The target was 5-carboxymethyl-2-hydroxymuconate isomerase from Woeseiaceae.

Target sequence: MRRAMPHQIIEYSENLESMLDTKRLIDGMHKAAAETDGLPLGGLRTRVAVRSHYEIADQSPDNAFVHLILKLGHGRTDEVKQGFGDRLFPILCELLAPVSAVHPIAISFEIQEIHPKLTWKQSNLREHMTKRNEQE

Starting nanobody (VHH), numbered sequentially like the target: QVQLQESGGGLVQPGGSLRLSCAASGFDINDNFMYWVRQAPEKGLEWVSTISLYLGSIYYKDSVKGRFTVSRDNAKNTLYLQMNSLKPEDAAQYYCATYVLDGREYKYYRGQGTQVTVSS

Predicted complex (target, then binder):
Amino acid sequence: MRRAMPHQIIEYSENLESMLDTKRLIDGMHKAAAETDGLPLGGLRTRVAVRSHYEIADQSPDNAFVHLILKLGHGRTDEVKQGFGDRLFPILCELLAPVSAVHPIAISFEIQEIHPKLTWKQSNLREHMTKRNEQE
Amino acid sequence: QVQLQESGGGLVQPGGSLRLSCAASGFDINDNFMYWVRQAPEKGLEWVSTISLYLGSIYYKDSVKGRFTVSRDNAKNTLYLQMNSLKPEDAAQYYCATYVLDGREYKYYRGQGTQVTVSS
């Protein structure tokens, strides 16, 4: 069984809700990860959490943030993980370009690893994906 | 040293056309996503267009789609904004901008801008 269960966890400050297209952001990052070797589609989950309570830097209410965590299974080398960041972070920045061109915003990305032993899974997604491909 | 210099602004009647230029130095415009932004008096900066590096397209603000076209001349390292069917709402100081990667951090650069005035 593959250990990879890649989660793309995006947080952003609520003041961005009127300035960005959340569906475009989710779809763009999901596609980017799905096209990245080593990030298996059957375990890929991309989601946004909007933060209604925050302070950023000098506390100007105009300040915004977007943070992406790629959380994935343990065992890859730092070189492989660097490659994921080098692929995904520029795409995140480009998707956010209409905001970052005109608005104070901090964009950041990090990789976290799922504990090698303390992890539990149950999923039938791959079985359902297989059935859909056979019907096409 | 990254520099951006806008030119080509001026006075035009409603319905007229202008072509703006953005001459870049210190980086290759083909290696960076680029923007056009504008600022009208007493208003904040407004995004106009993004010239994609990774997403395969040029994106436009809805209100300028079909009227504005971005192009580039790689030999001159210059970005262009062709503005047709200009409206009074398009009057603004226009800037080109980019983020250039320095280590793991993108740094923002914007020119001094060029003024577009639309009046009858």
């Amino acid at each position: 069984m593959r250990r990879a269960m890649p989660h793309q966890i995006i947080e952003y400050s609520e003041n961005l809700e009127s300035m960005l297209d959340t569906k475009r952001l989710i779809d763009g990052m999901h596609k980017a990860a799905a096209e990245t070797d080593g990030l298996p589609l059957g375990g890929l989950r991309t989601r946004v959490a909007v933060r209604s309570h925050y302070e950023i830097a000098d506390q100007s209410p105009d300040n915004a943030f977007v943070h992406l965590i790629l959380k994935l299974g343990h065992g890859r080398t730092d070189e492989v993980k660097q490659g994921f960041g080098d692929r995904l972070f520029p795409i995140l920045c480009e998707l956010l370009a209409p905001v970052s061109a005109v608005h104070p915003i901090a964009i950041s990305f990090e990789i976290q690893e799922i504990h090698p032993k303390l992890t539990w899974k149950q999923s039938n997604l791959r079985e359902h994906m297989t059935k859909r491909n056979e019907q096409e | 040293q990254v520099q951006l210099q806008e030119s080509g602004g001026g006075l035009v009647q409603p319905g007229g056309s202008l072509r703006l230029s953005c001459a870049a130095s210190g980086f290759d415009i083909n290696d960076n996503f680029m923007y056009w932004v504008r600022q009208a008096p007493e208003k904040g900066l407004e995004w106009v267009s993004t010239i994609s590096l990774y997403l395969g397209s040029i994106y436009y603000k809805d209100s300028v789609k079909g009227r504005f076209t971005v192009s580039r001349d790689n030999a001159k390292n210059t970005l262009y904004l062709q503005m047709n069917s200009l409206k009074p709402e398009d009057a603004a100081q226009y800037y080109c901008a980019t983020y250039v990667l320095d280590g793991r951090e993108y740094k923002y650069y914007r020119g001094q801008g060029t003024q577009v005035t639309v009046s009858s």

All structures and binding effects described here were predicted by computation, and none was measured in an experiment.

The first variant carried L55V in CDR2 of the nanobody, where Leu55 had rested against target Glu94 and Leu95. Predicted affinity fell, and the starting design remained the parent, the best design so far and the basis for the next replacement. The variant could not be placed reliably on the target. Valine is shorter than leucine and branches closer to the backbone, so it may have failed to reach the same surface.

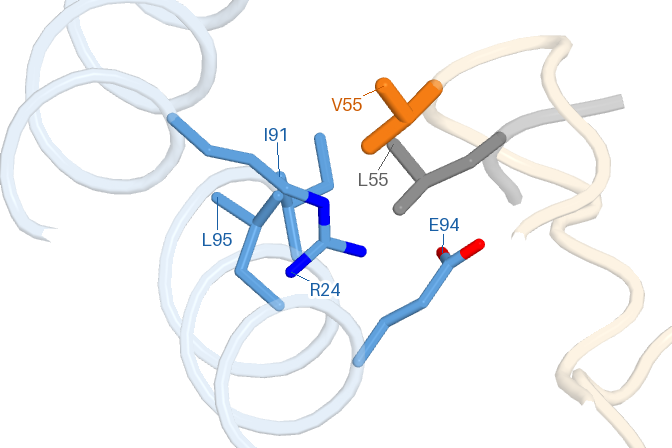
L55V is shown with target Arg24, Ile91, Glu94 and Leu95, with the old side chain in gray, the new one in orange and target residues in blue. Only one of the repeated predictions is pictured each time, with dashes for its possible hydrogen bonds; the description keeps to bonds found in a majority of the models.

In CDR3, R104F replaced an arginine that had hydrogen-bonded to target Gln82. This variant came out far behind in the prediction and was dropped. Its binding geometry was uncertain, but a phenyl ring offers neither the charge nor the hydrogen-bond donors of arginine, and losing that polar character was a plausible cause.

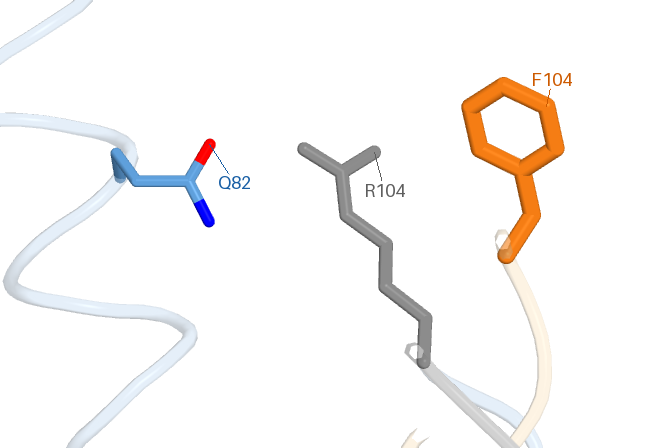
R104F is shown beside target Gln82.

Binder Tyr106, also in CDR3, lay against target Phe89 before the replacement Y106I. Predicted binding was reduced, and tyrosine was retained. No dependable complex emerged. Although isoleucine is hydrophobic, it probably made a poor substitute for the broad, hydroxyl-bearing ring that had met the target's phenylalanine.

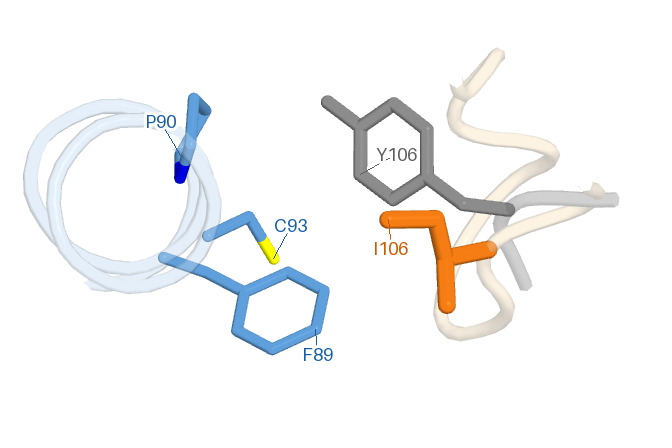
Y106I is shown with target Phe89, Pro90 and Cys93.

The replacement L53R altered a CDR2 residue whose backbone formed a hydrogen bond to target Glu94. Predicted binding was essentially unchanged, so the parent was kept. Arg53 made the same bond. Because this contact used the main chain, it could presumably survive a very different side chain, and the added positive charge found no salt bridge to the glutamate.

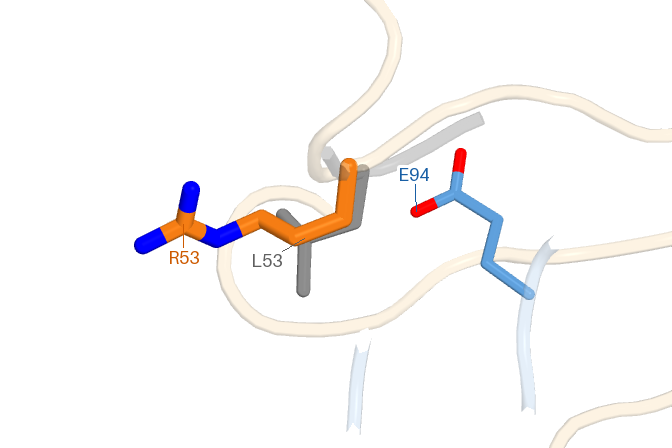
L53R is shown next to target Glu94.

Neighboring binder Tyr54 touched target Pro90, Ile91 and Glu94 and also bonded to Glu94 through its backbone. The replacement Y54N was predicted to diminish binding and was not adopted. The new contacts could not be assigned with confidence. A small, polar asparagine would be expected to cover much less of this helical surface than the aromatic ring had.

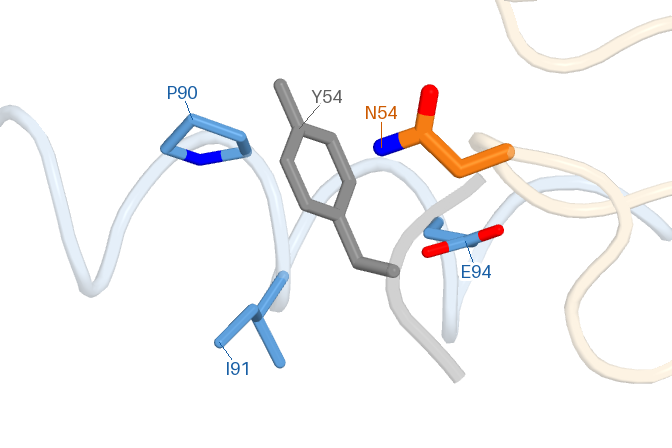
Y54N is overlaid on the parent's pose, with target Pro90, Ile91 and Glu94.

The variant Y35R changed a CDR1 tyrosine that sat against target Ala97 and Ala101. Predicted affinity fell sharply, and the parent stood. The model settled on no trustworthy arrangement of the two proteins. Alanines present small nonpolar surfaces that suit a flat ring, and they probably offered nothing to compensate for partly burying an arginine's charge.

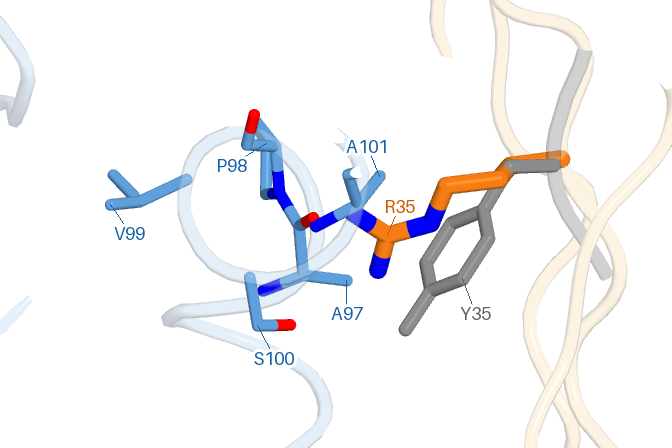
Y35R is overlaid on the parent's pose, with target residues Ala97 through Ala101.

With F33W, a larger aromatic group replaced the CDR1 phenylalanine that had contacted target Cys93, Glu94 and Ala97. Predicted binding was improved, and this variant became the parent. Trp33 still touched Cys93 and Glu94 but now met target Pro90 in place of Ala97. The broader indole may have fitted this stretch of helix better, since proline rings often pack favorably against aromatic faces.

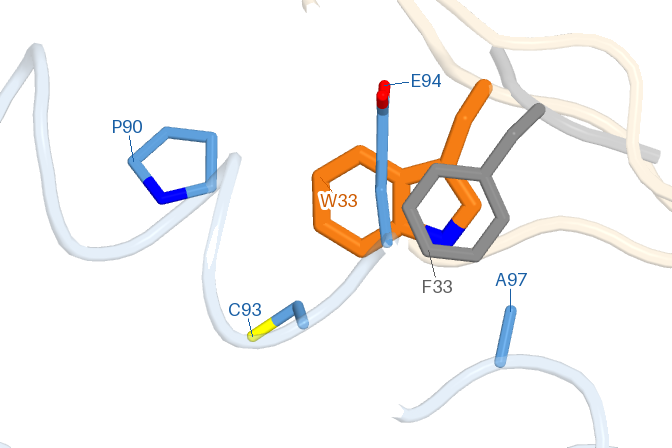
F33W is shown with target Pro90, Cys93, Glu94 and Ala97.

On the Trp33 parent, Y106V replaced the tyrosine that adjoined target Phe89. The prediction put this variant far behind, and it was discarded. No reliable binding mode was found. As with isoleucine, a short, branched aliphatic side chain seemed unable to stand in for tyrosine, and valine had even less reach.

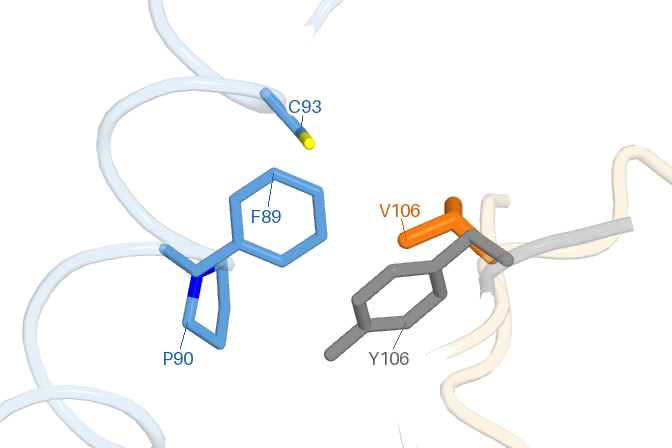
Y106V is shown near target Phe89, Pro90 and Cys93.

The replacement Y54D removed the CDR2 ring that covered target Pro90, Ile91 and Glu94, at a position whose backbone also bonded to Glu94. Predicted binding was greatly reduced, and Tyr54 stayed. The variant's position on the target was unresolved. Aspartate, like asparagine, probably sacrificed the ring's packing, and its negative charge may also have been repelled by Glu94.

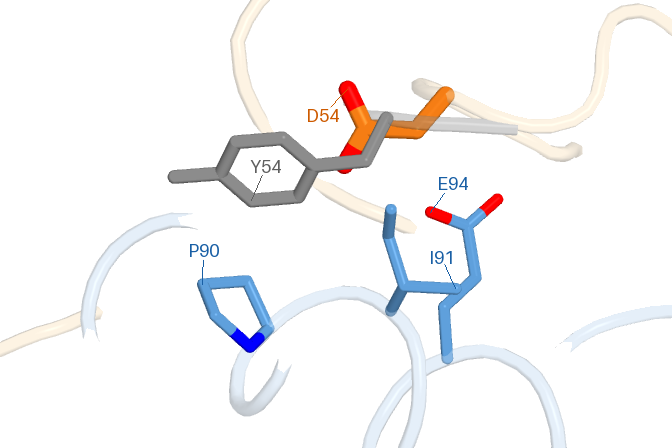
Y54D is shown with target Pro90, Ile91 and Glu94.

In the current parent, binder Leu55 leaned on target Glu94 and Leu95 and made a backbone hydrogen bond to Glu94. The replacement L55R was predicted to diminish binding strongly and was set aside. No credible complex was obtained, so there was no support for pairing the arginine with the glutamate. Together with L55V, this suggested that the site favored a nonpolar side chain of leucine's length and shape.

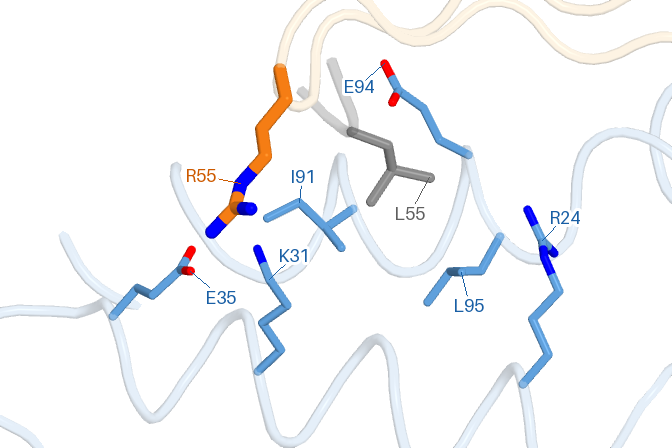
L55R is overlaid on the parent's pose, with target Arg24, Lys31, Glu35, Ile91, Glu94 and Leu95.

In CDR2, S52A took the hydroxyl from a serine that had hydrogen-bonded to target Glu94. Predicted affinity rose, and the replacement was carried forward alongside F33W. Ala52 nestled against Glu94 without that bond. The serine's bond may have barely repaid the cost of stripping water from its hydroxyl, particularly as the adjacent loop backbone already supplied partners for the glutamate.

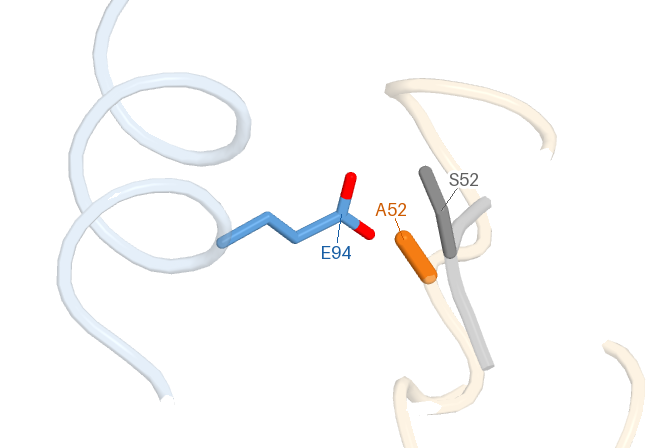
S52A is shown beside target Glu94.

The next variant, Y106F, deleted the hydroxyl of the CDR3 tyrosine that contacted target Phe89. It came out behind its Trp33 and Ala52 parent in the prediction and was not kept. Phe106 still touched Phe89, and binder Trp33 gained a hydrogen bond to target Glu94, so the contacts did not explain the result. The tyrosine hydroxyl may have mattered for solvation or loop conformation.

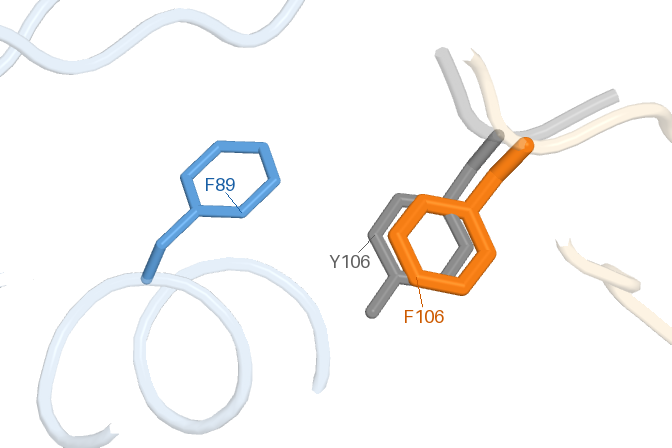
Y106F is shown with target Phe89.

The replacement L53V shortened the CDR2 leucine whose main chain bonded to target Glu94. It was predicted to boost binding and joined F33W and S52A in the parent. Val53 preserved the bond, while binder Tyr99 lost its hydrogen bond to the backbone of target Ser100. These contacts gave no evident reason for the gain. One possibility was that valine, branched nearer the backbone than leucine or arginine, steadied the loop in a suitable shape.

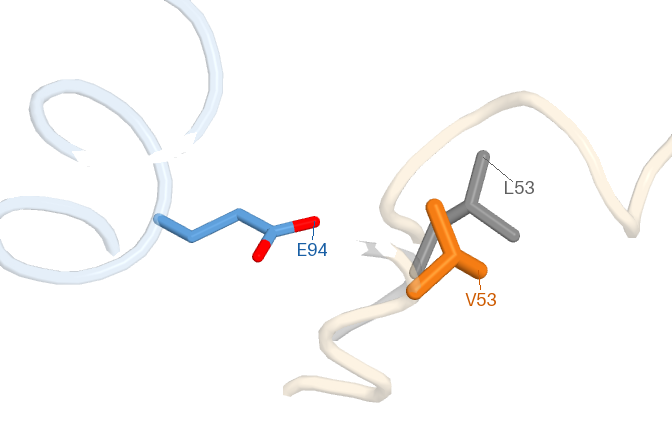
L53V is shown next to target Glu94.

Y106F was then tested on the Val53 parent, in which Tyr106 still lay against target Phe89. Predicted affinity fell steeply, and tyrosine was again retained. Phe106 touched target Pro90 and Cys93 as well as Phe89. Binder Tyr99 regained its bond to the backbone of target Ser100 and rested against that residue, whereas binder Thr50 lost contact with target Ala97. These shifts hinted at a small repositioning of the nanobody but did not account for the size of the loss. Wider contact alone did not ensure a better prediction.

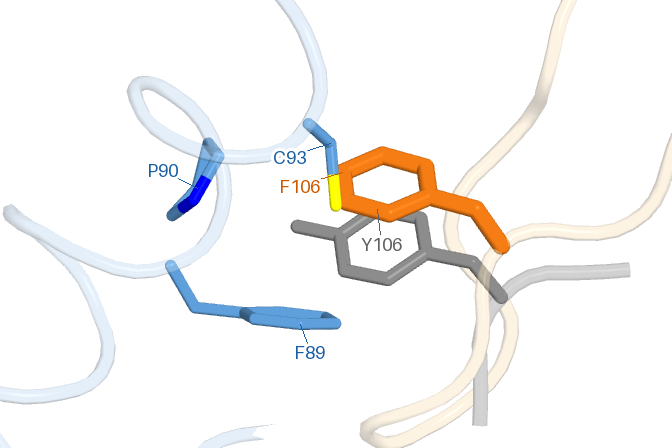
Y106F is shown with target Phe89, Pro90 and Cys93.

The variant S57E placed an acidic side chain at a CDR2 position where serine had no persistent contact with the target. Predicted binding stayed about level, and the parent was kept. Glu57 formed a salt bridge with target Arg24, while binder Tyr59 gained a hydrogen bond to the backbone of target Glu94 and a contact with target Pro98. A salt bridge at the edge of an interface competes with water, which may be why the additions brought no clear benefit.

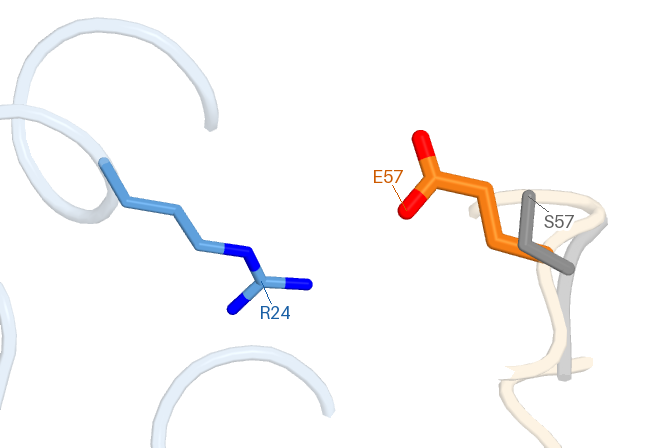
S57E is shown beside target Arg24.

The best design overall combined F33W, S52A and L53V. It came out far ahead of the starting nanobody in the prediction, although its interface was modelled with only moderate confidence.

Final sequence: QVQLQESGGGLVQPGGSLRLSCAASGFDINDNWMYWVRQAPEKGLEWVSTIAVYLGSIYYKDSVKGRFTVSRDNAKNTLYLQMNSLKPEDAAQYYCATYVLDGREYKYYRGQGTQVTVSS

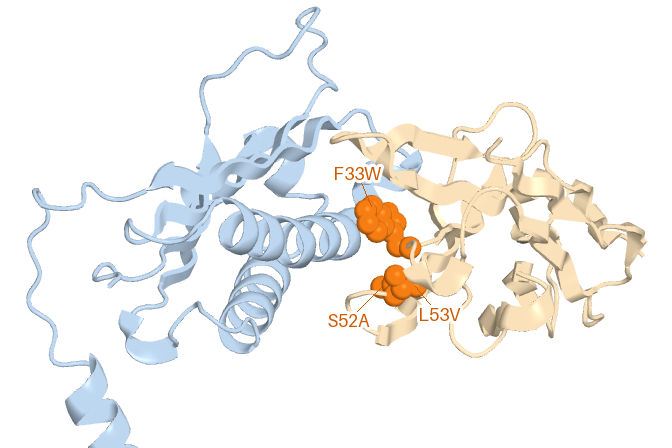
The whole final complex is shown with the target in pale blue, the binder in pale orange and the side chains that differ from the start as orange spheres.

For this target, the predictions favored a binder that covered the helical surface from Phe89 to Val102 with aromatic and nonpolar side chains, while holding target Glu94 with the backbone of binder residues 53 to 55. In CDR2, the preferred residues were a small alanine at 52, a compact valine at 53, tyrosine at 54 over target Pro90 and Glu94, and leucine at 55 against target Ile91, Glu94 and Leu95. In CDR1, they were tryptophan at 33 against target Pro90, Cys93 and Glu94, and tyrosine at 35, which covered target Ala97 and Ala101 and hydrogen-bonded to Ser100. Binder position 106, facing target Phe89, favored tyrosine over every alternative tried, even phenylalanine. Binder Leu45, Trp47 and Thr50 completed the interface at target Val102, Pro98 and Ala97, respectively, but were never varied.

The predictions argued against arginine at binder positions 35 and 55, small polar or acidic residues at 54, and shorter, branched side chains at 55 and 106. They also favored arginine over phenylalanine at 104, although its bond to target Gln82 was not among the final contacts. Charges added at binder positions 53 and 57 were tolerated without clear gain, and predicted affinity rose through modest changes in side-chain size and shape around target Glu94.